# A nanobody against an ASCH domain-containing protein

This site on an ASCH domain-containing protein poses a problem of mixed chemistry. Its helices and loops place acidic side chains and lysines beside nonpolar groups and exposed backbone, so a binder has to cover greasy surface while accommodating charges of both signs. All structures and binding outcomes here are computed and would need experiments to confirm them.

Target sequence: MSKWLLKFASYKQKDDIFNMVKSGEKTIETRPYDPRKKRNYSIVKPGDILIFYSLDSKKRIEKIATFIHIYNSVEEMVRTEPVDNIFPGIKTPENLLKVYEEVKKKWGKSYANKLEKYGIVAIGFR

Starting nanobody: QVQLQESGGGLVQAGGSLRLSCAASGSTSRIRGMGWYRQAPGKQREFVAISYGFLSIYAGSVKGRFTISRDNAKNTVYLQMNSLEPEDTAVYYCNVGYGKDEYWGQGTQVTVSA

Numbering is sequential along each chain and follows no antibody scheme. Mutations are always in the binder, and each variant is compared with the parent sequence, the best design up to that point.

## CDR2 and the middle of CDR3

F54M replaces a CDR2 phenylalanine that rests against target Q13 and K106. With F54M in place, the binder is predicted to match the parent sequence, which is retained. The methionine lies against target Y11 instead, apparently an even trade.

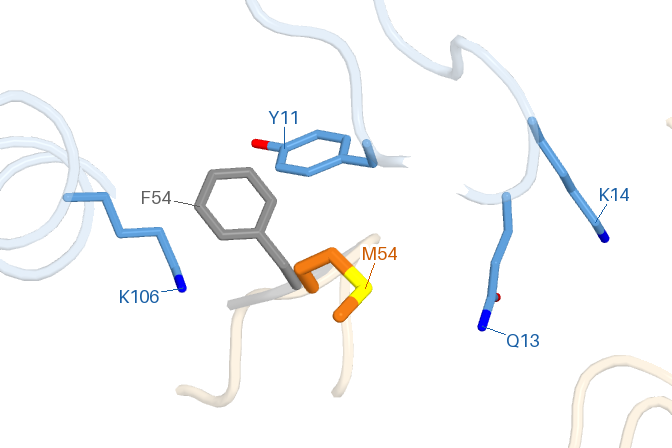
F54M near target Y11, Q13 and K106, with the old side chain in gray, the new one in orange and target residues in blue. These views use one predicted model apiece and draw its polar contacts as dashes; the description keeps to bonds found in a majority of the models.

K100Y changes a CDR3 lysine that forms a salt bridge with target D84, a hydrogen bond to N85 and a backbone hydrogen bond to K91. The variant's modelled grip is looser than before. Tyrosine keeps the backbone bond, touches target D84 and E25, and hydrogen bonds to the E25 backbone. These contacts probably fail to repay the lost charge pair and N85 bond.

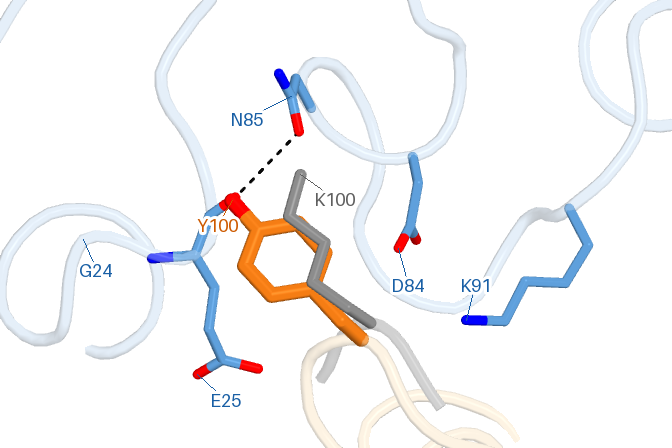
K100Y with target E25, D84, N85 and K91.

G53M adds a side chain where CDR2 offers only a backbone hydrogen bond to target D15. The change increases the binder's predicted affinity and is carried forward. M53 keeps that bond, adds a backbone bond to target Q13, and settles against D15, I17, M20 and F87, while binder F54 leaves target Q13. A flexible, nonpolar side chain likely helps by covering hydrophobic surface that glycine cannot reach.

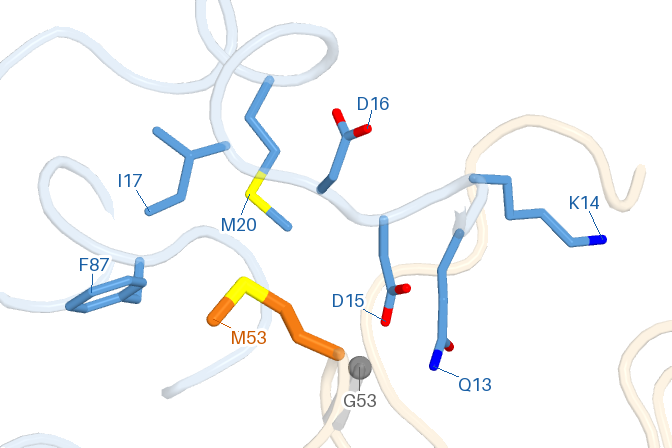
G53M among target Q13, D15, I17, M20 and F87.

D101E lengthens a CDR3 acid that only grazes target K91. With it, the binder appears in the model to equal the parent sequence. Glutamate stays just as peripheral, so the extra reach seems to buy nothing.

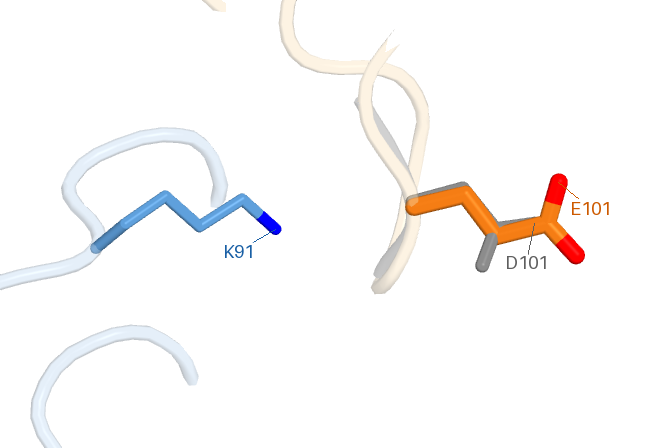
D101E beside target K91.

D101N removes the charge from that same aspartate. The computed grip is no tighter or looser, and the parent sequence stands. Asparagine still skims target K91, and binder K100 loses a hydrogen bond to the backbone of target D84. The charge at position 101 seems to contribute little.

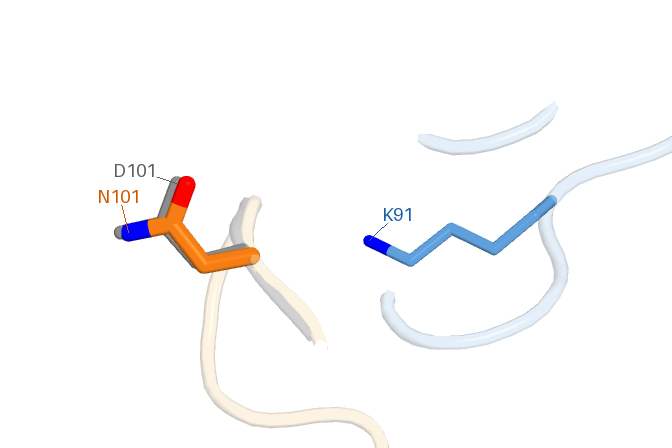
D101N beside target K91.

## CDR1 and the aromatic residues of CDR2

R32Y/Y52D alters two loops. In CDR1, R32 touches target M20 and forms a salt bridge with E25. In CDR2, Y52 covers target M20 and the F87 to I90 loop, hydrogen bonding to the P88 backbone. Together the changes sharply decrease predicted affinity. The variant cannot be placed reliably on the target, so its contacts are unknown. Losing a charge pair while bringing an acid to nonpolar surface is a plausible cause, but the two effects cannot be separated.

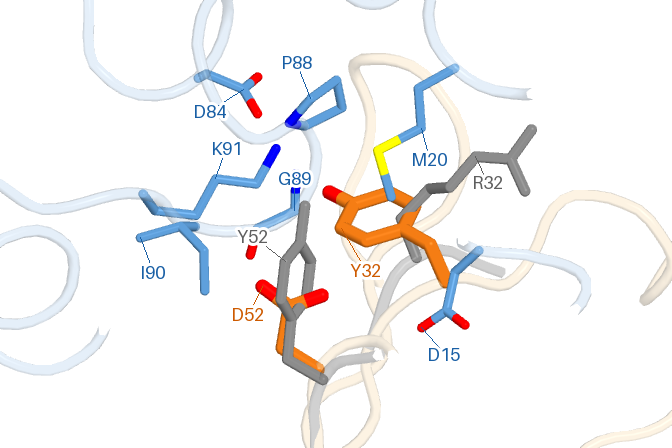
R32Y/Y52D laid onto the parent sequence's pose, with target M20, P88, G89 and I90.

Y52I/Y58R replaces the same loop-covering tyrosine along with Y58, which brushes target K98. With both in place, the binder is expected to underperform the parent sequence. I52 reaches target F87, G89 and I90 but gives up M20 and P88, including the hydrogen bond. R58 remains marginal, and binder L55 gains contact with target F87 and V99. The lost tyrosine contacts are the likelier explanation, though Y58R may contribute.

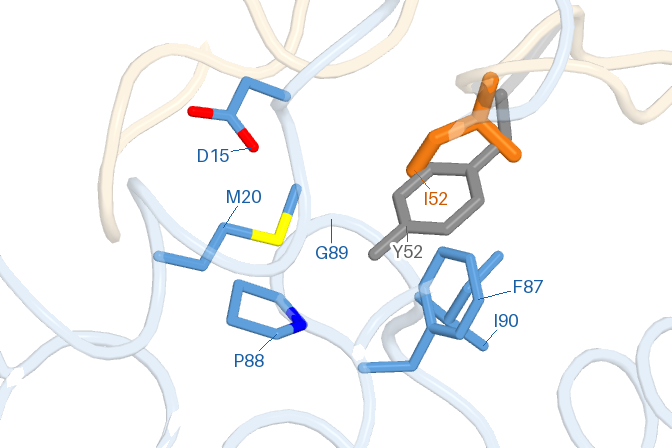
Y52I with target M20 and the F87 to I90 loop.

T28P/F54S changes a CDR1 threonine at the fringe of target K14 and the phenylalanine that now lies against target Y11, K106 and W107. The predicted grip is about the same, and neither mutation is kept. P28 has no persistent contact, and S54 scarcely reaches target K106. Unless the mutations offset each other, the ring contributes less than its contacts suggest.

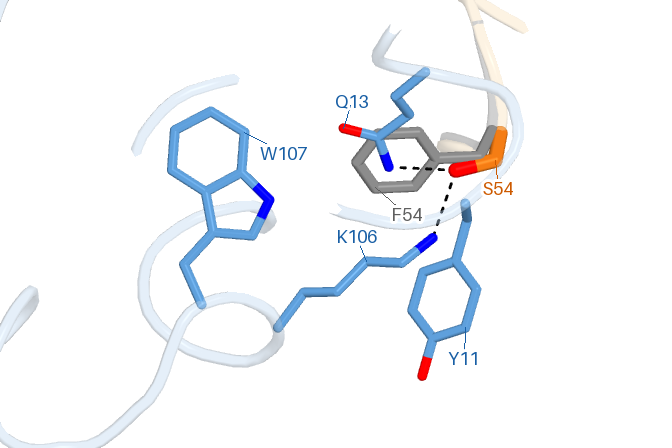
F54S near target Y11, Q13, K106 and W107.

## Around target K91 and the adjoining helix

E102R reverses the charge of a binder CDR3 glutamate that lightly touches target K91. The change decreases computed affinity. Arginine makes fuller contact with that lysine, and bringing positive charges together probably accounts for the cost.

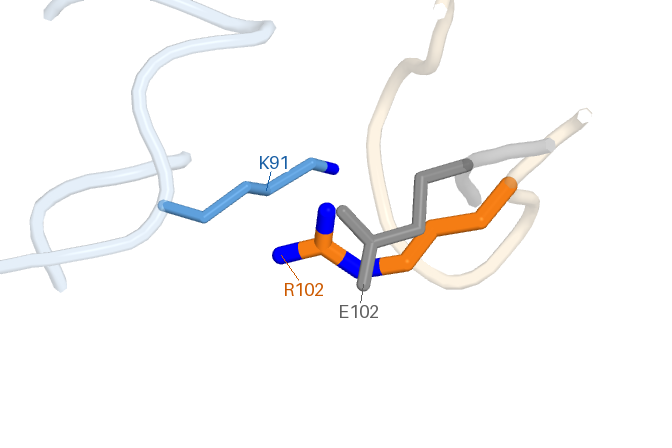
Binder mutation E102R beside target K91.

I57T/G99R changes a CDR2 isoleucine lying along target K98, V99 and E102, and a CDR3 glycine in faint contact with target E25, G89 and K91. With this pair, the binder is predicted to fall far short of the parent sequence. No dependable bound arrangement emerges. Threonine may weaken nonpolar contact with the helix, or arginine may crowd the target loop, but neither is tested alone.

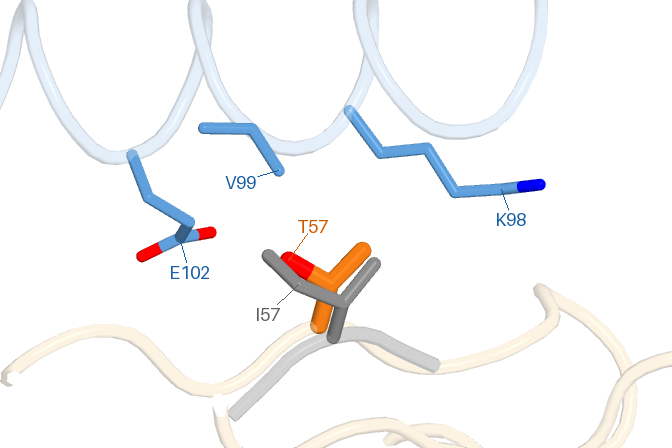
I57T with target K98, V99 and E102.

G97A adds a methyl group to a CDR3 glycine that has no lasting target contact. The variant's modelled grip is tighter, and it becomes the parent sequence. A97 meets target G89 and binder L55 gains target V99, although binder K100 loses hydrogen bonds to the backbones of target E25 and D84. The methyl may fill a small gap or make CDR3 less flexible.

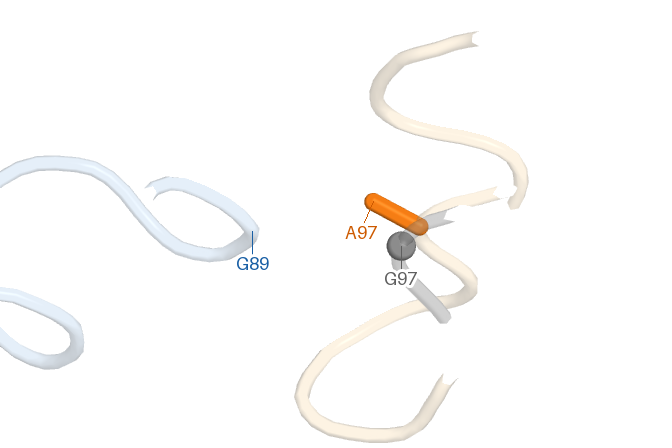
G97A next to target G89.

G99V puts a branched side chain on a glycine that now skirts target E25, P88 and G89. The change lowers predicted affinity. V99 presses against target E25 and P88 and makes a backbone hydrogen bond to K91. Other contacts appear too, including a salt bridge from binder K63 to target E102. However, binder K100 loses its hold on target D84 and N85, and binder L55 leaves target V99. Bulk here may displace more valuable interactions, which would also fit the variant containing G99R.

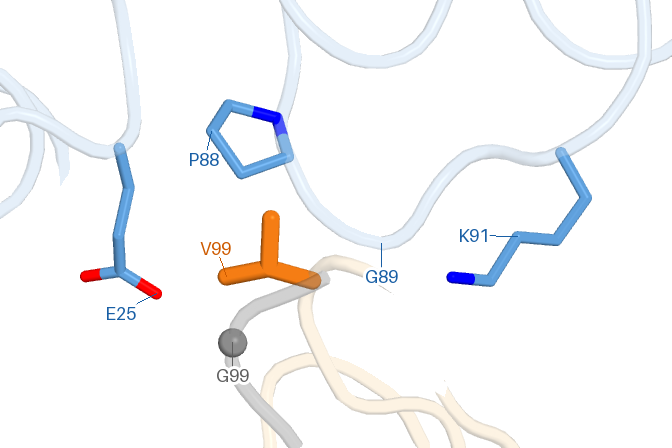
G99V among target E25, P88, G89 and K91.

Y58A/E102D shortens two binder residues that make glancing contact with target K98 and K91, respectively. With both in place, the binder is expected to match the parent sequence, which stays. The new residues remain marginal, and binder I57 loses contact with target E102. The Y58 ring seems dispensable, and either acid appears acceptable at binder position 102.

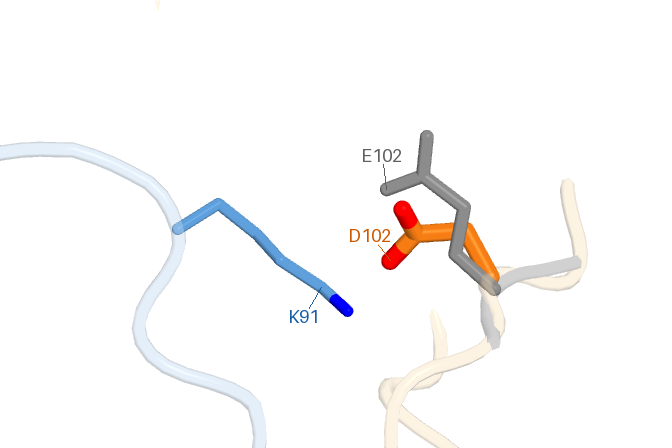
Binder mutation E102D beside target K91.

## The CDR2 face and its CDR3 partners

Y52V/K100Y replaces the tyrosine over target M20 and the F87 to I90 loop, together with the lysine engaging target D84, N85 and K91. The computed grip is looser than before. V52 retains only target F87 and I90. Y100 still contacts target D84 and K91 but trades the N85 hydrogen bond for one to the E25 backbone. New contacts from binder L55 to target F87 and binder E102 to target K91 apparently do not compensate. K100Y is unfavorable alone, so the share owed to Y52V is uncertain.

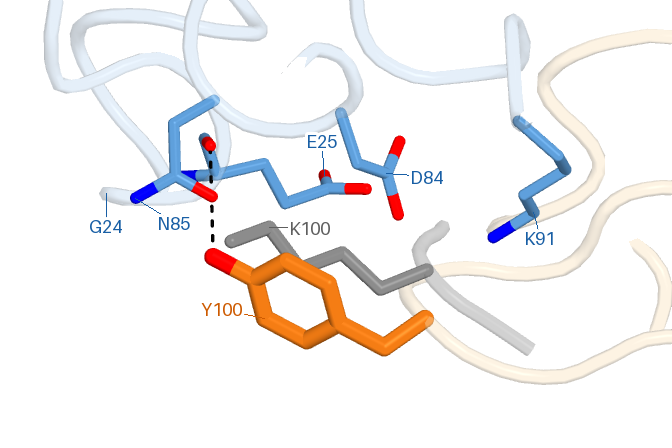
K100Y with target G24, E25, D84, N85 and K91.

F54D introduces an acid where phenylalanine now leans on target K106. The change does not appreciably alter predicted affinity and is not kept. D54 touches target Q13 and K106, while binder L55 loses target V99. Taken with the methionine and serine variants, this suggests that position 54 accepts very different chemistries.

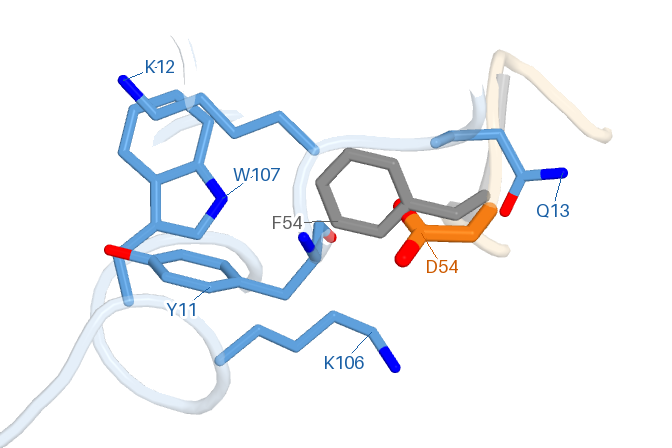
F54D near target Y11, Q13, K106 and W107.

L55M/D101G changes a CDR2 leucine seated against target V99 and V103, and the aspartate at the edge of target K91. With both in place, the binder is predicted to outbind the parent sequence, and both are carried forward. M55 contacts target V99 and E102, while G101 stays peripheral. Binder M53 gains target Y11, binder F54 gains target V103, and the backbone of binder Y58 hydrogen bonds to target K98. Binder I57 loses target E102, and binder K63 no longer sits near the like charge of target K105. CDR2 may be settling more favorably along the helix, but neither mutation can be credited alone.

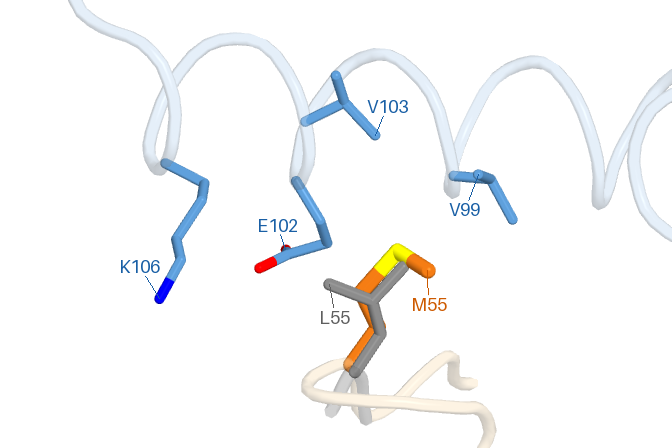
L55M with target V99, E102, V103 and K106.

## The interface as a whole

The best design carries G53M/L55M/G97A/D101G. It is predicted to bind far better than the starting nanobody, and its interface is modelled with confidence.

Final sequence: QVQLQESGGGLVQAGGSLRLSCAASGSTSRIRGMGWYRQAPGKQREFVAISYMFMSIYAGSVKGRFTISRDNAKNTVYLQMNSLEPEDTAVYYCNVAYGKGEYWGQGTQVTVSA

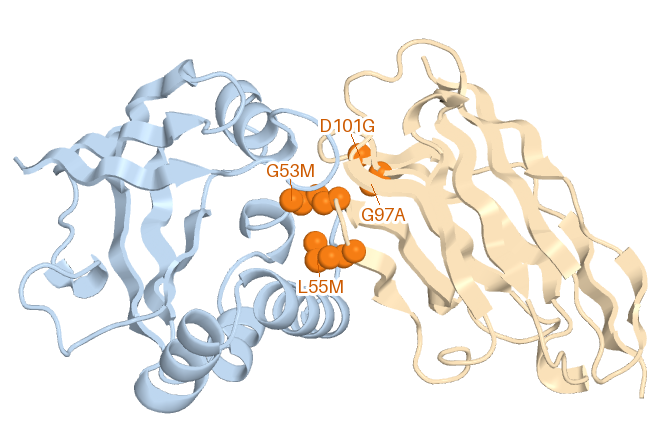
The final complex, with the target in pale blue, the binder in pale orange and side chains that differ from the start as orange spheres.

The predictions favor a nonpolar center built on CDR2. Binder Y52 covers the target's F87 to I90 loop and hydrogen bonds to its backbone, and every variant replacing it fares worse, though always with another mutation present. Methionine at binder position 53 reaches target I17 and F87, while binder M55 and I57 supply hydrophobic contact around target V99. In CDR3, small residues are favored next to the target loop, with alanine at 97 and glycine at 99.

Around this center, the models favor complementary charges. Binder R30 and R32 pair with target E25, binder K100 with target D84, and an acid at binder position 102 with target K91. Binder positions 54, 58 and 101 appear to leave room for variation. The predictions argue against bulk at binder position 99, a positive charge at 102, and giving up either the tyrosine at 52 or the lysine at 100.